Biochemist: Which surface of the target does this binder cover?

Structural biologist: A face of beta strands and adjoining loops, mixing aromatic, aliphatic and polar side chains, on a bacterial gliding motility-associated C-terminal domain-containing protein. The binder is a nanobody. All structures and binding changes here come from computer modelling, with nothing measured.

Biochemist: The target sequence is: MLICRIPEGISPNNDGFNDTFELKGYDVKSLKIYNRYGKLVYSSTNYADNWDGRSNNGDKLPVGTYYYHMIYNENAVKTGWVYVNY

The starting nanobody, numbered sequentially rather than by an antibody scheme, is: QVQLQESGGGLVQAGGSLRLSCAASERLDSTWTVGWFRQAPGREREFLAQILWSDGKAYYAESVKDRTTISRDNAKNTVYLEMNNLNADDTGIYFCAAVKDSTTIIPFTADYWGQGTQVTVSS

Predicted starting complex, target first:
Amino acid sequence: MLICRIPEGISPNNDGFNDTFELKGYDVKSLKIYNRYGKLVYSSTNYADNWDGRSNNGDKLPVGTYYYHMIYNENAVKTGWVYVNY
Amino acid sequence: QVQLQESGGGLVQAGGSLRLSCAASERLDSTWTVGWFRQAPGREREFLAQILWSDGKAYYAESVKDRTTISRDNAKNTVYLEMNNLNADDTGIYFCAAVKDSTTIIPFTADYWGQGTQVTVSS
């Protein structure tokens, strides 16, 4: 079975496409998202493919590049970036 | 102010192993995460492994986890990276990094970096 690509961007504008950061094929236990200044803006345990570019407080995050750290499959880690554009 | 010093790099034959050390200049406590990264020429730093100082729990990049171990010696304030079955793609500069008050480490958020140690894998 092919492993799904991790998206490089989301466009949370409710058009049904790329509205959330979907990590299908990964069993993501922890997802953390940082802004370009290194501040944590979103955190989730047992991630449900539902991050739509908002902080945990519900505030819409600015357009731009964000950085993720995800823990999946017990003790595997992947890091990278994701671009948010509405 | 924490200083990190890597050691153990050098020339290694393909199929061989490396064992790197990272000594911290100050005592690490349960609030720290220490990680290893590497950088091949012209590429971004690549996450390899991290260890939580609180309980010694280790996490790995999937690409290397089958042949890589990160560990710590709390008494010596030192973190180790062991990697087996080396190949030419493992050539690069290996960096130790640390972050306080976080259980995650990425290059952008790490508080401290070592100067790096060169590992060169020959065929």

Is binding better after the nanobody mutation Y59→E, or not?

Structural biologist: Not better. It is predicted to be worse. Y59, in CDR2, lies against the target's I71, N75 and V77. Glutamate puts a charge on that largely nonpolar patch, and the model cannot place the candidate reliably. The starting design stays.

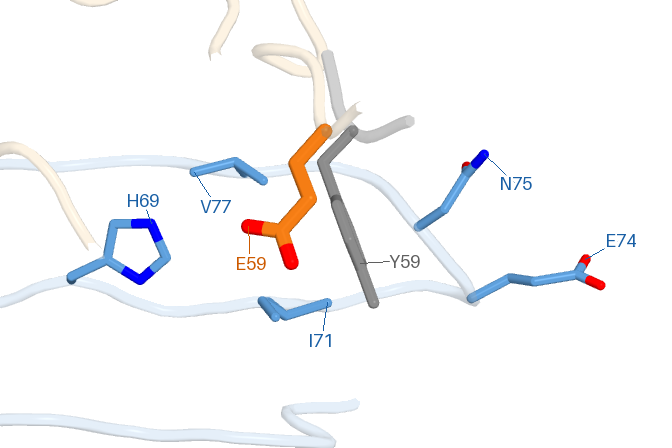
Y59→E near target I71, N75 and V77, with the old side chain gray, the new one orange and target residues blue. Dashes in these pictures mark polar contacts in a single prediction; only those that persist from model to model count as bonds in the text.

Biochemist: What is the net effect of T109→S?

Structural biologist: A predicted gain. T109, in CDR3, rests on target Y34 and G38. Serine, a methyl group smaller, only grazes them, and the binder's I106 loses contact with target T79. Lost contacts don't explain a gain, though the loop may settle more comfortably. This becomes the best design so far, and the next candidates build on it.

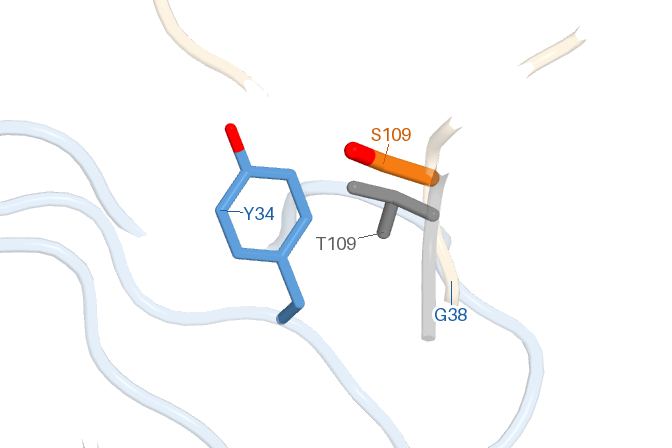
T109→S beside target Y34 and G38.

Biochemist: Does T104→I weaken the interaction?

Structural biologist: Yes, greatly, in the prediction. T104, in CDR3, sits against target K32 and H69 and hydrogen-bonds to Y34. Isoleucine is larger and lacks the hydroxyl for that bond, and no dependable binding arrangement emerges.

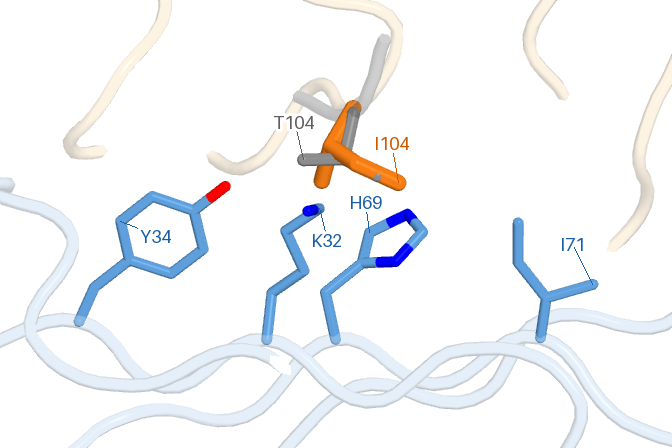
T104→I with target K32, Y34, H69 and I71.

Biochemist: Does the T104→V candidate bind less or more avidly than the best design so far?

Structural biologist: Much less avidly, the model says, and its placement is uncertain. Valine has nearly threonine's shape, with a methyl replacing the hydroxyl, which suggests that the hydrogen bond to target Y34 matters.

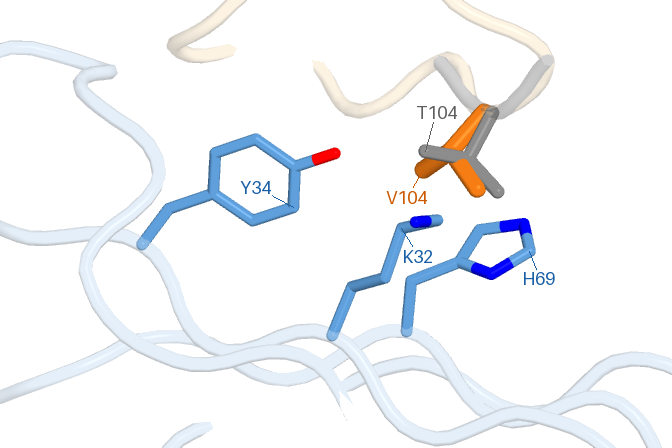
T104→V with target K32, Y34 and H69.

Biochemist: Which way does binding move with I106→L?

Structural biologist: Downward, by prediction. I106, in CDR3, nestles against target Y34, Y67 and H69. Leucine keeps Y34 and H69 but trades Y67 for T79, while the binder's F108 picks up target Y34 and G38. Moving the side chain's branch point seems to shift the loop into a poorer fit, despite the new contacts.

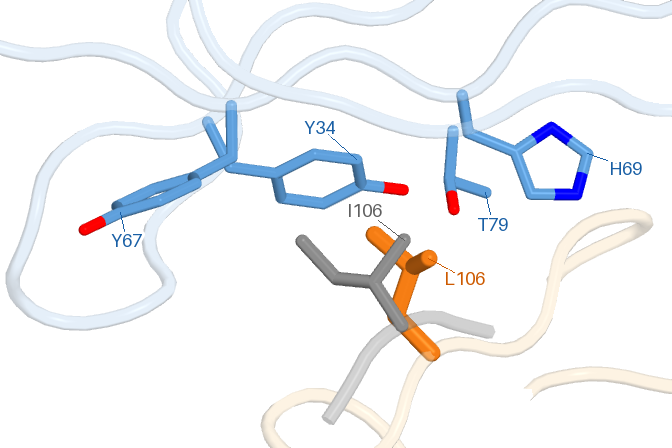
I106→L among target Y34, Y67, H69 and T79.

Biochemist: Is binding better after T104→S?

Structural biologist: No, it is predicted to be far worse, with no trustworthy docking. Serine retains a hydroxyl, so that group alone is apparently insufficient. Threonine's methyl may support the packing against target K32 and H69, or orient the hydroxyl toward Y34.

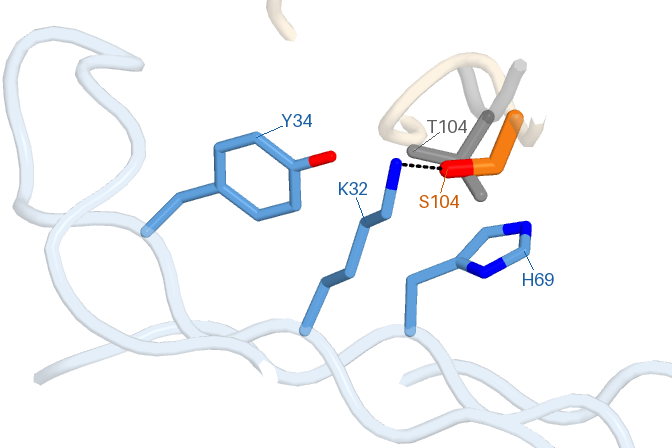
T104→S with target K32, Y34 and H69.

Biochemist: What is the net effect of Y59→E now that S109 is present?

Structural biologist: A large predicted loss. In this background the tyrosine lies on target I71 and N75, and replacing it again leaves the complex poorly defined. Serine at 109 doesn't rescue the mutation.

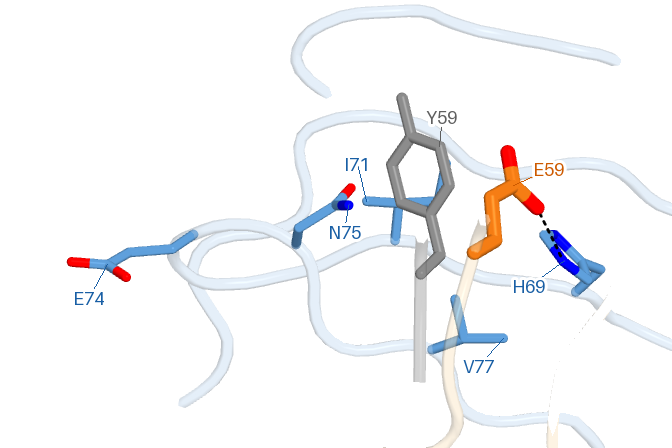
Y59→E near target I71, N75 and V77.

Biochemist: Does T103→E weaken the interaction?

Structural biologist: No, the modelled interaction is essentially unaffected. T103, in CDR3, hydrogen-bonds to target K32. Glutamate could in principle pair with that lysine, but it makes no lasting target contact, so the original bond looks dispensable. With no gain, T103 stays.

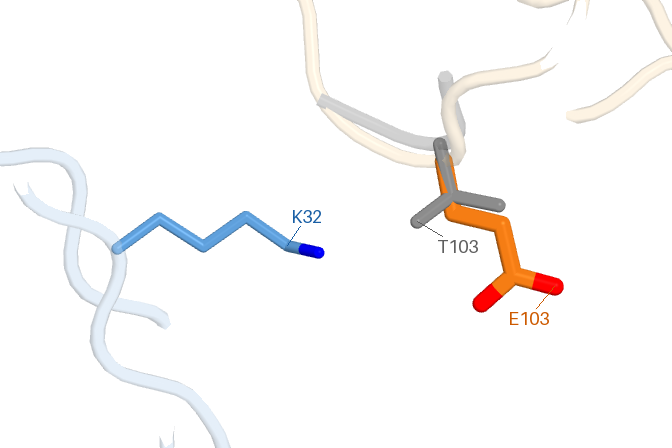
T103→E near target K32.

Biochemist: Does the Y59→V candidate bind less or more avidly?

Structural biologist: Far less avidly, by prediction, and without a convincing orientation. Valine is nonpolar but probably too short to cover target I71 and N75 as the ring does. Charge is therefore unlikely to be the only difficulty at this position.

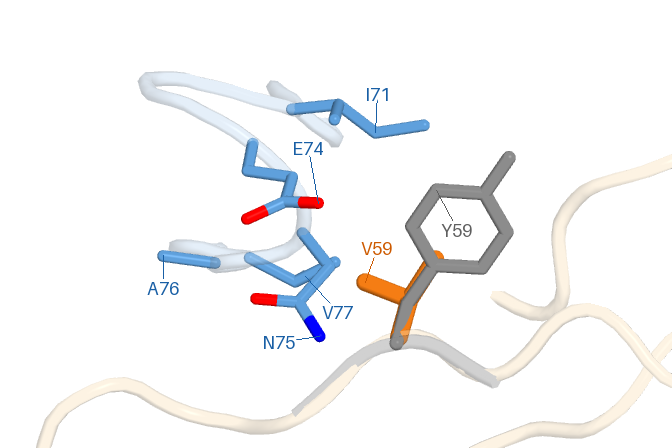
Y59→V laid onto the earlier design's pose, with target I71, N75 and V77.

Biochemist: In which direction does I105→F take binding?

Structural biologist: Sharply downward in the model, which finds no reliable fit. I105, in CDR3, only brushes target H69, so its contacts don't explain the loss. A bulky ring may disturb the loop that positions the binder's T104 and I106.

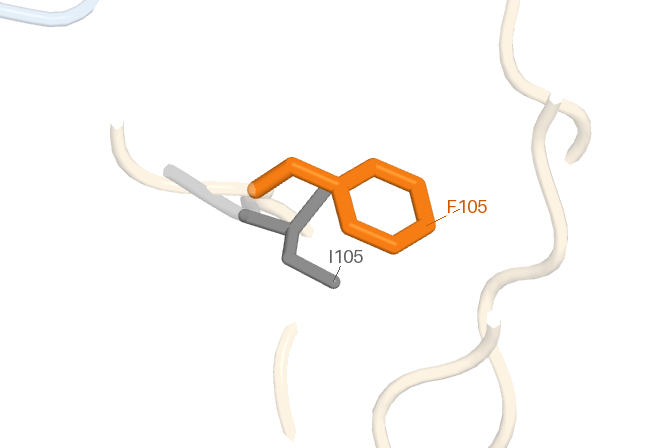
I105→F, with no target residue close enough to be drawn.

Biochemist: Is binding better after I106→T, or not?

Structural biologist: It is predicted to be much worse, and the docking becomes doubtful. Threonine branches like isoleucine but is shorter and polar, so it probably cannot supply the same hydrophobic contact with the rings of target Y34, Y67 and H69.

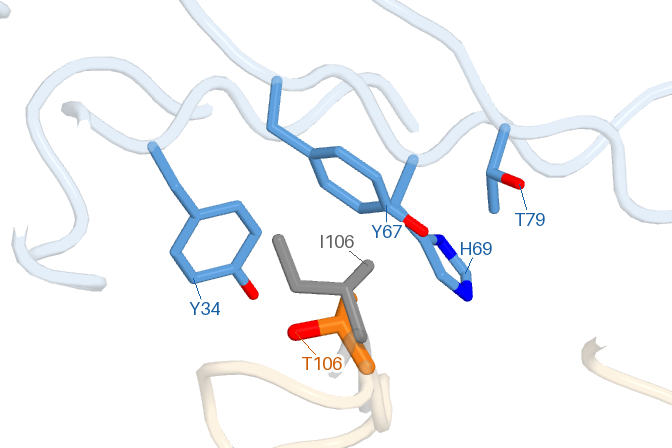
I106→T among target Y34, Y67, H69 and T79.

Biochemist: What is the net effect of S102→V?

Structural biologist: A heavy computed loss, with no settled binding position. S102, in CDR3, just skims target K32 and Y34, so there is little direct contact to lose. Valine branches at the beta carbon, next to the backbone, and may strain or crowd the loop.

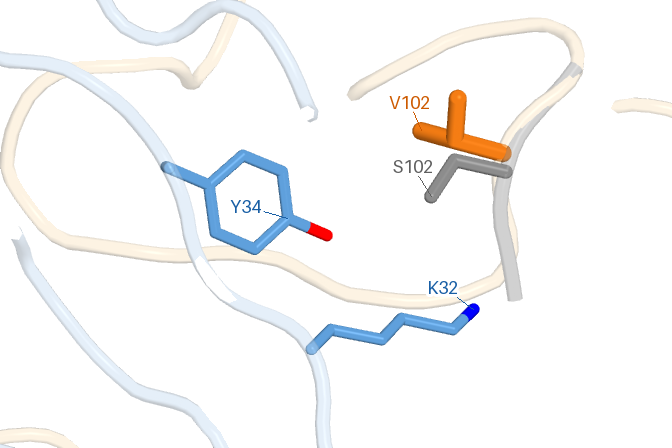
S102→V near target K32 and Y34.

Biochemist: Does T104→N weaken the interaction?

Structural biologist: Yes, severely, according to the model, which again cannot seat the nanobody with confidence. Asparagine can form hydrogen bonds, but its amide differs in reach and shape. The site formed by target K32, Y34 and H69 seems to need threonine's hydroxyl and compact branch together.

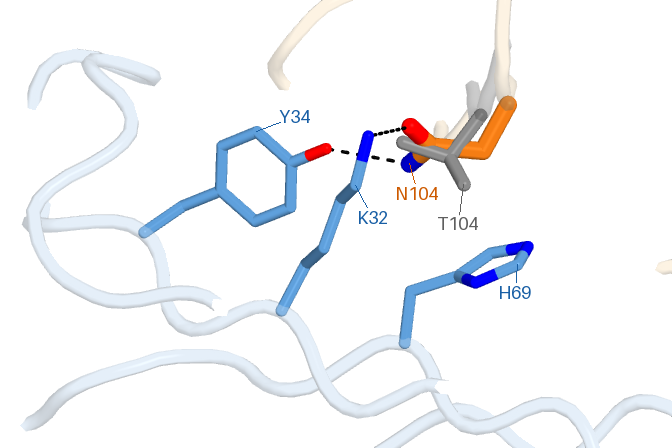
T104→N with target K32, Y34 and H69.

Biochemist: Does the Y59→F candidate bind less or more avidly?

Structural biologist: Less avidly, in the prediction. Phenylalanine keeps the contacts with target I71 and N75 and also reaches V77, so a ring appears enough to hold the arrangement. Tyrosine's hydroxyl seems to add something, but the contacts don't show what.

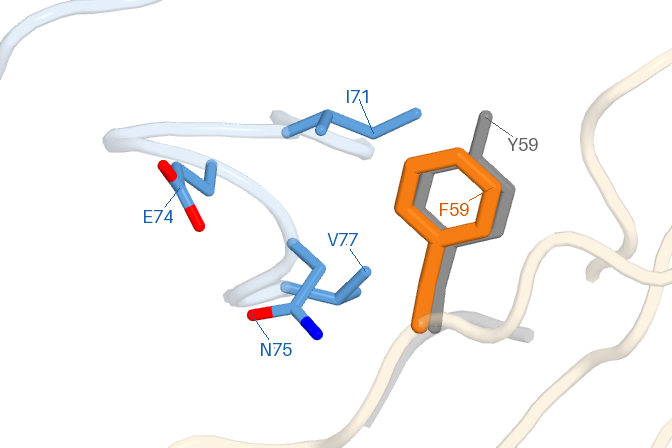
Y59→F with target I71, E74, N75 and V77.

Biochemist: Which way does binding move with S102→E?

Structural biologist: Neither way appreciably, as modelled. Glutamate has no persistent contact with target K32 or Y34, and the hydrogen bond from the binder's Q50, in CDR2, to target H69 disappears. This flexible side chain may simply point into solvent. The mutation isn't kept.

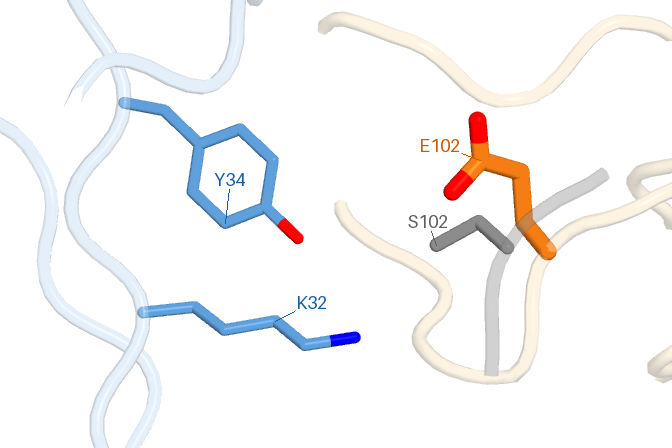
S102→E near target K32 and Y34.

Biochemist: Is binding better after S102→T?

Structural biologist: No, far worse by prediction, and the complex is left uncertain. Threonine keeps serine's hydroxyl but shares valine's beta branch. Since the longer glutamate is tolerated, branching near the backbone is a likelier problem than overall size.

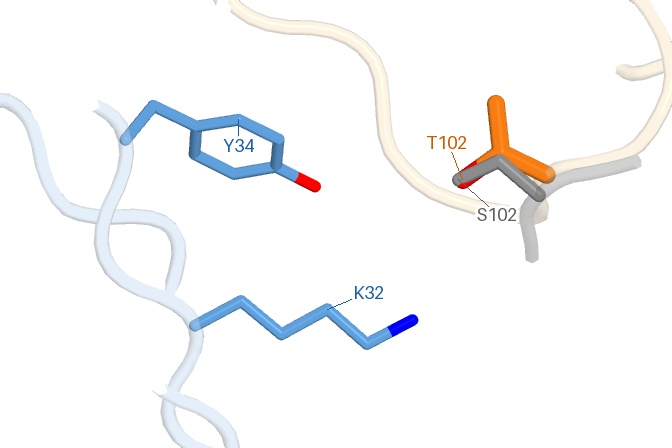
S102→T near target K32 and Y34.

Biochemist: What is the net effect of Y59→R?

Structural biologist: A large predicted loss, with no credible placement. Arginine is long, but it is also flexible and charged, and presumably a poor substitute for an aromatic ring against target I71 and N75. Neither charge suits this position.

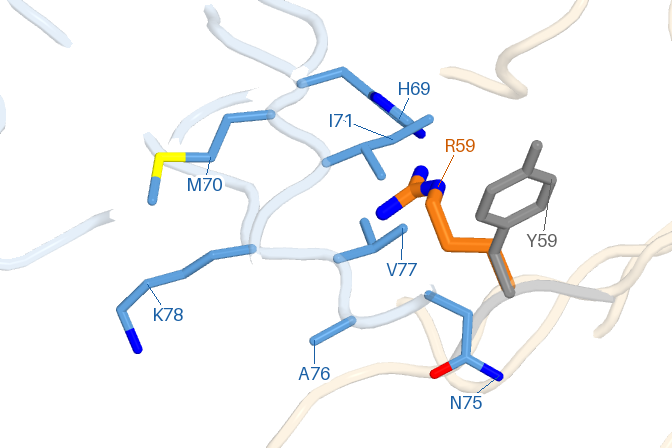
Y59→R laid onto the earlier design's pose, with target I71, N75 and V77.

Biochemist: Does F108→L weaken the interaction?

Structural biologist: No, the predicted interaction tightens greatly. F108, in CDR3, leans on target Y67. Leucine keeps that contact and adds R36, in a target loop. The smaller, more adaptable side chain may fit better between the tyrosine ring and arginine's hydrocarbon stem. L108 joins S109 in the best design so far.

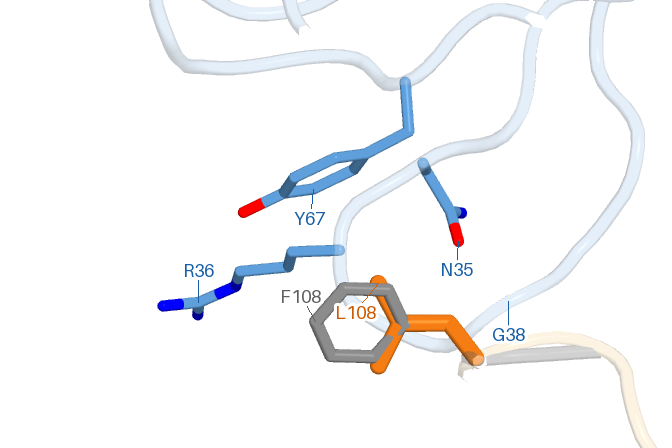
F108→L with target N35, R36, G38 and Y67.

Biochemist: Does the L108→I candidate bind less or more avidly than that?

Structural biologist: Much less avidly, the model predicts. Isoleucine loses target R36 and Y67 and finds no stable contact in their place. It is leucine's isomer, so shape is the likely cause: branching closer to the backbone may keep it from reaching into the site. L108 stays.

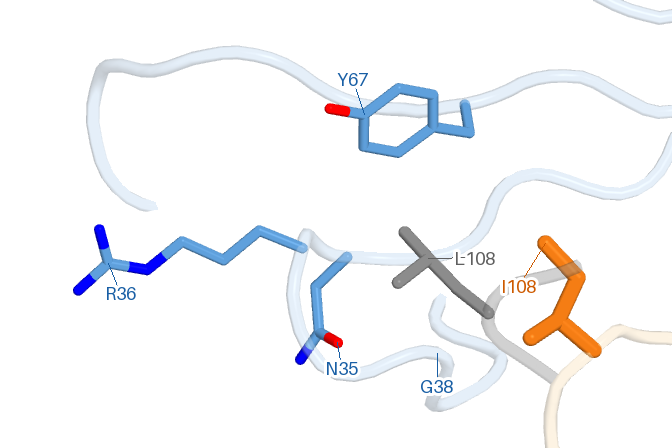
L108→I with target N35, R36, G38 and Y67.

Biochemist: Which design is best overall?

Structural biologist: The one carrying T109→S and F108→L. It is predicted to bind far better than the starting nanobody, with moderate confidence in the modelled interface.

Its sequence is: QVQLQESGGGLVQAGGSLRLSCAASERLDSTWTVGWFRQAPGREREFLAQILWSDGKAYYAESVKDRTTISRDNAKNTVYLEMNNLNADDTGIYFCAAVKDSTTIIPLSADYWGQGTQVTVSS

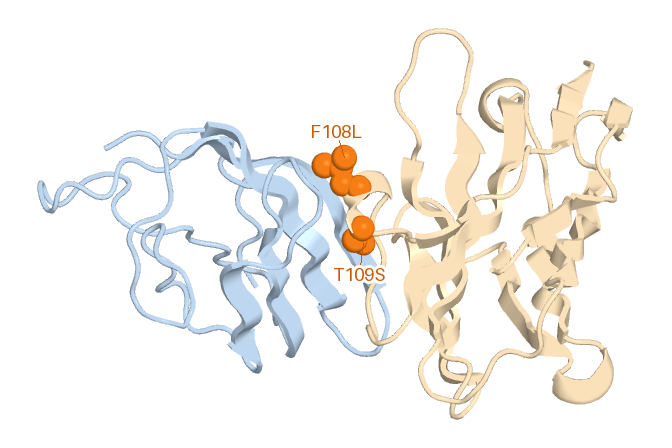
The final complex, with the target pale blue, the binder pale orange and the side chains changed by F108→L and T109→S as orange spheres.

Biochemist: So what does this target want from a binder?

Structural biologist: The predictions favor closely fitted side chains in CDR3: threonine at 104 to hydrogen-bond with target Y34 while touching K32 and H69, isoleucine at 106 against Y34 and H69, leucine at 108 against R36 and Y67, and a small serine at 109 beside Y34. In CDR2 they favor tyrosine at 59, over target I71, N75 and V77.

The framework also takes part, although no mutation probes it. The binder's F47 rests on target V77 and T79, Y60 makes backbone hydrogen bonds with N75 and V77, and E62 and K65 hydrogen-bond to Y72 and N75, respectively.

Glutamate at binder position 102 or 103 is tolerated, but brings no predicted gain near target K32. The predictions favor avoiding charged or short side chains at 59, beta branching at 102 and 108, a bulky ring at 105, and even conservative substitutions at 104 and 106.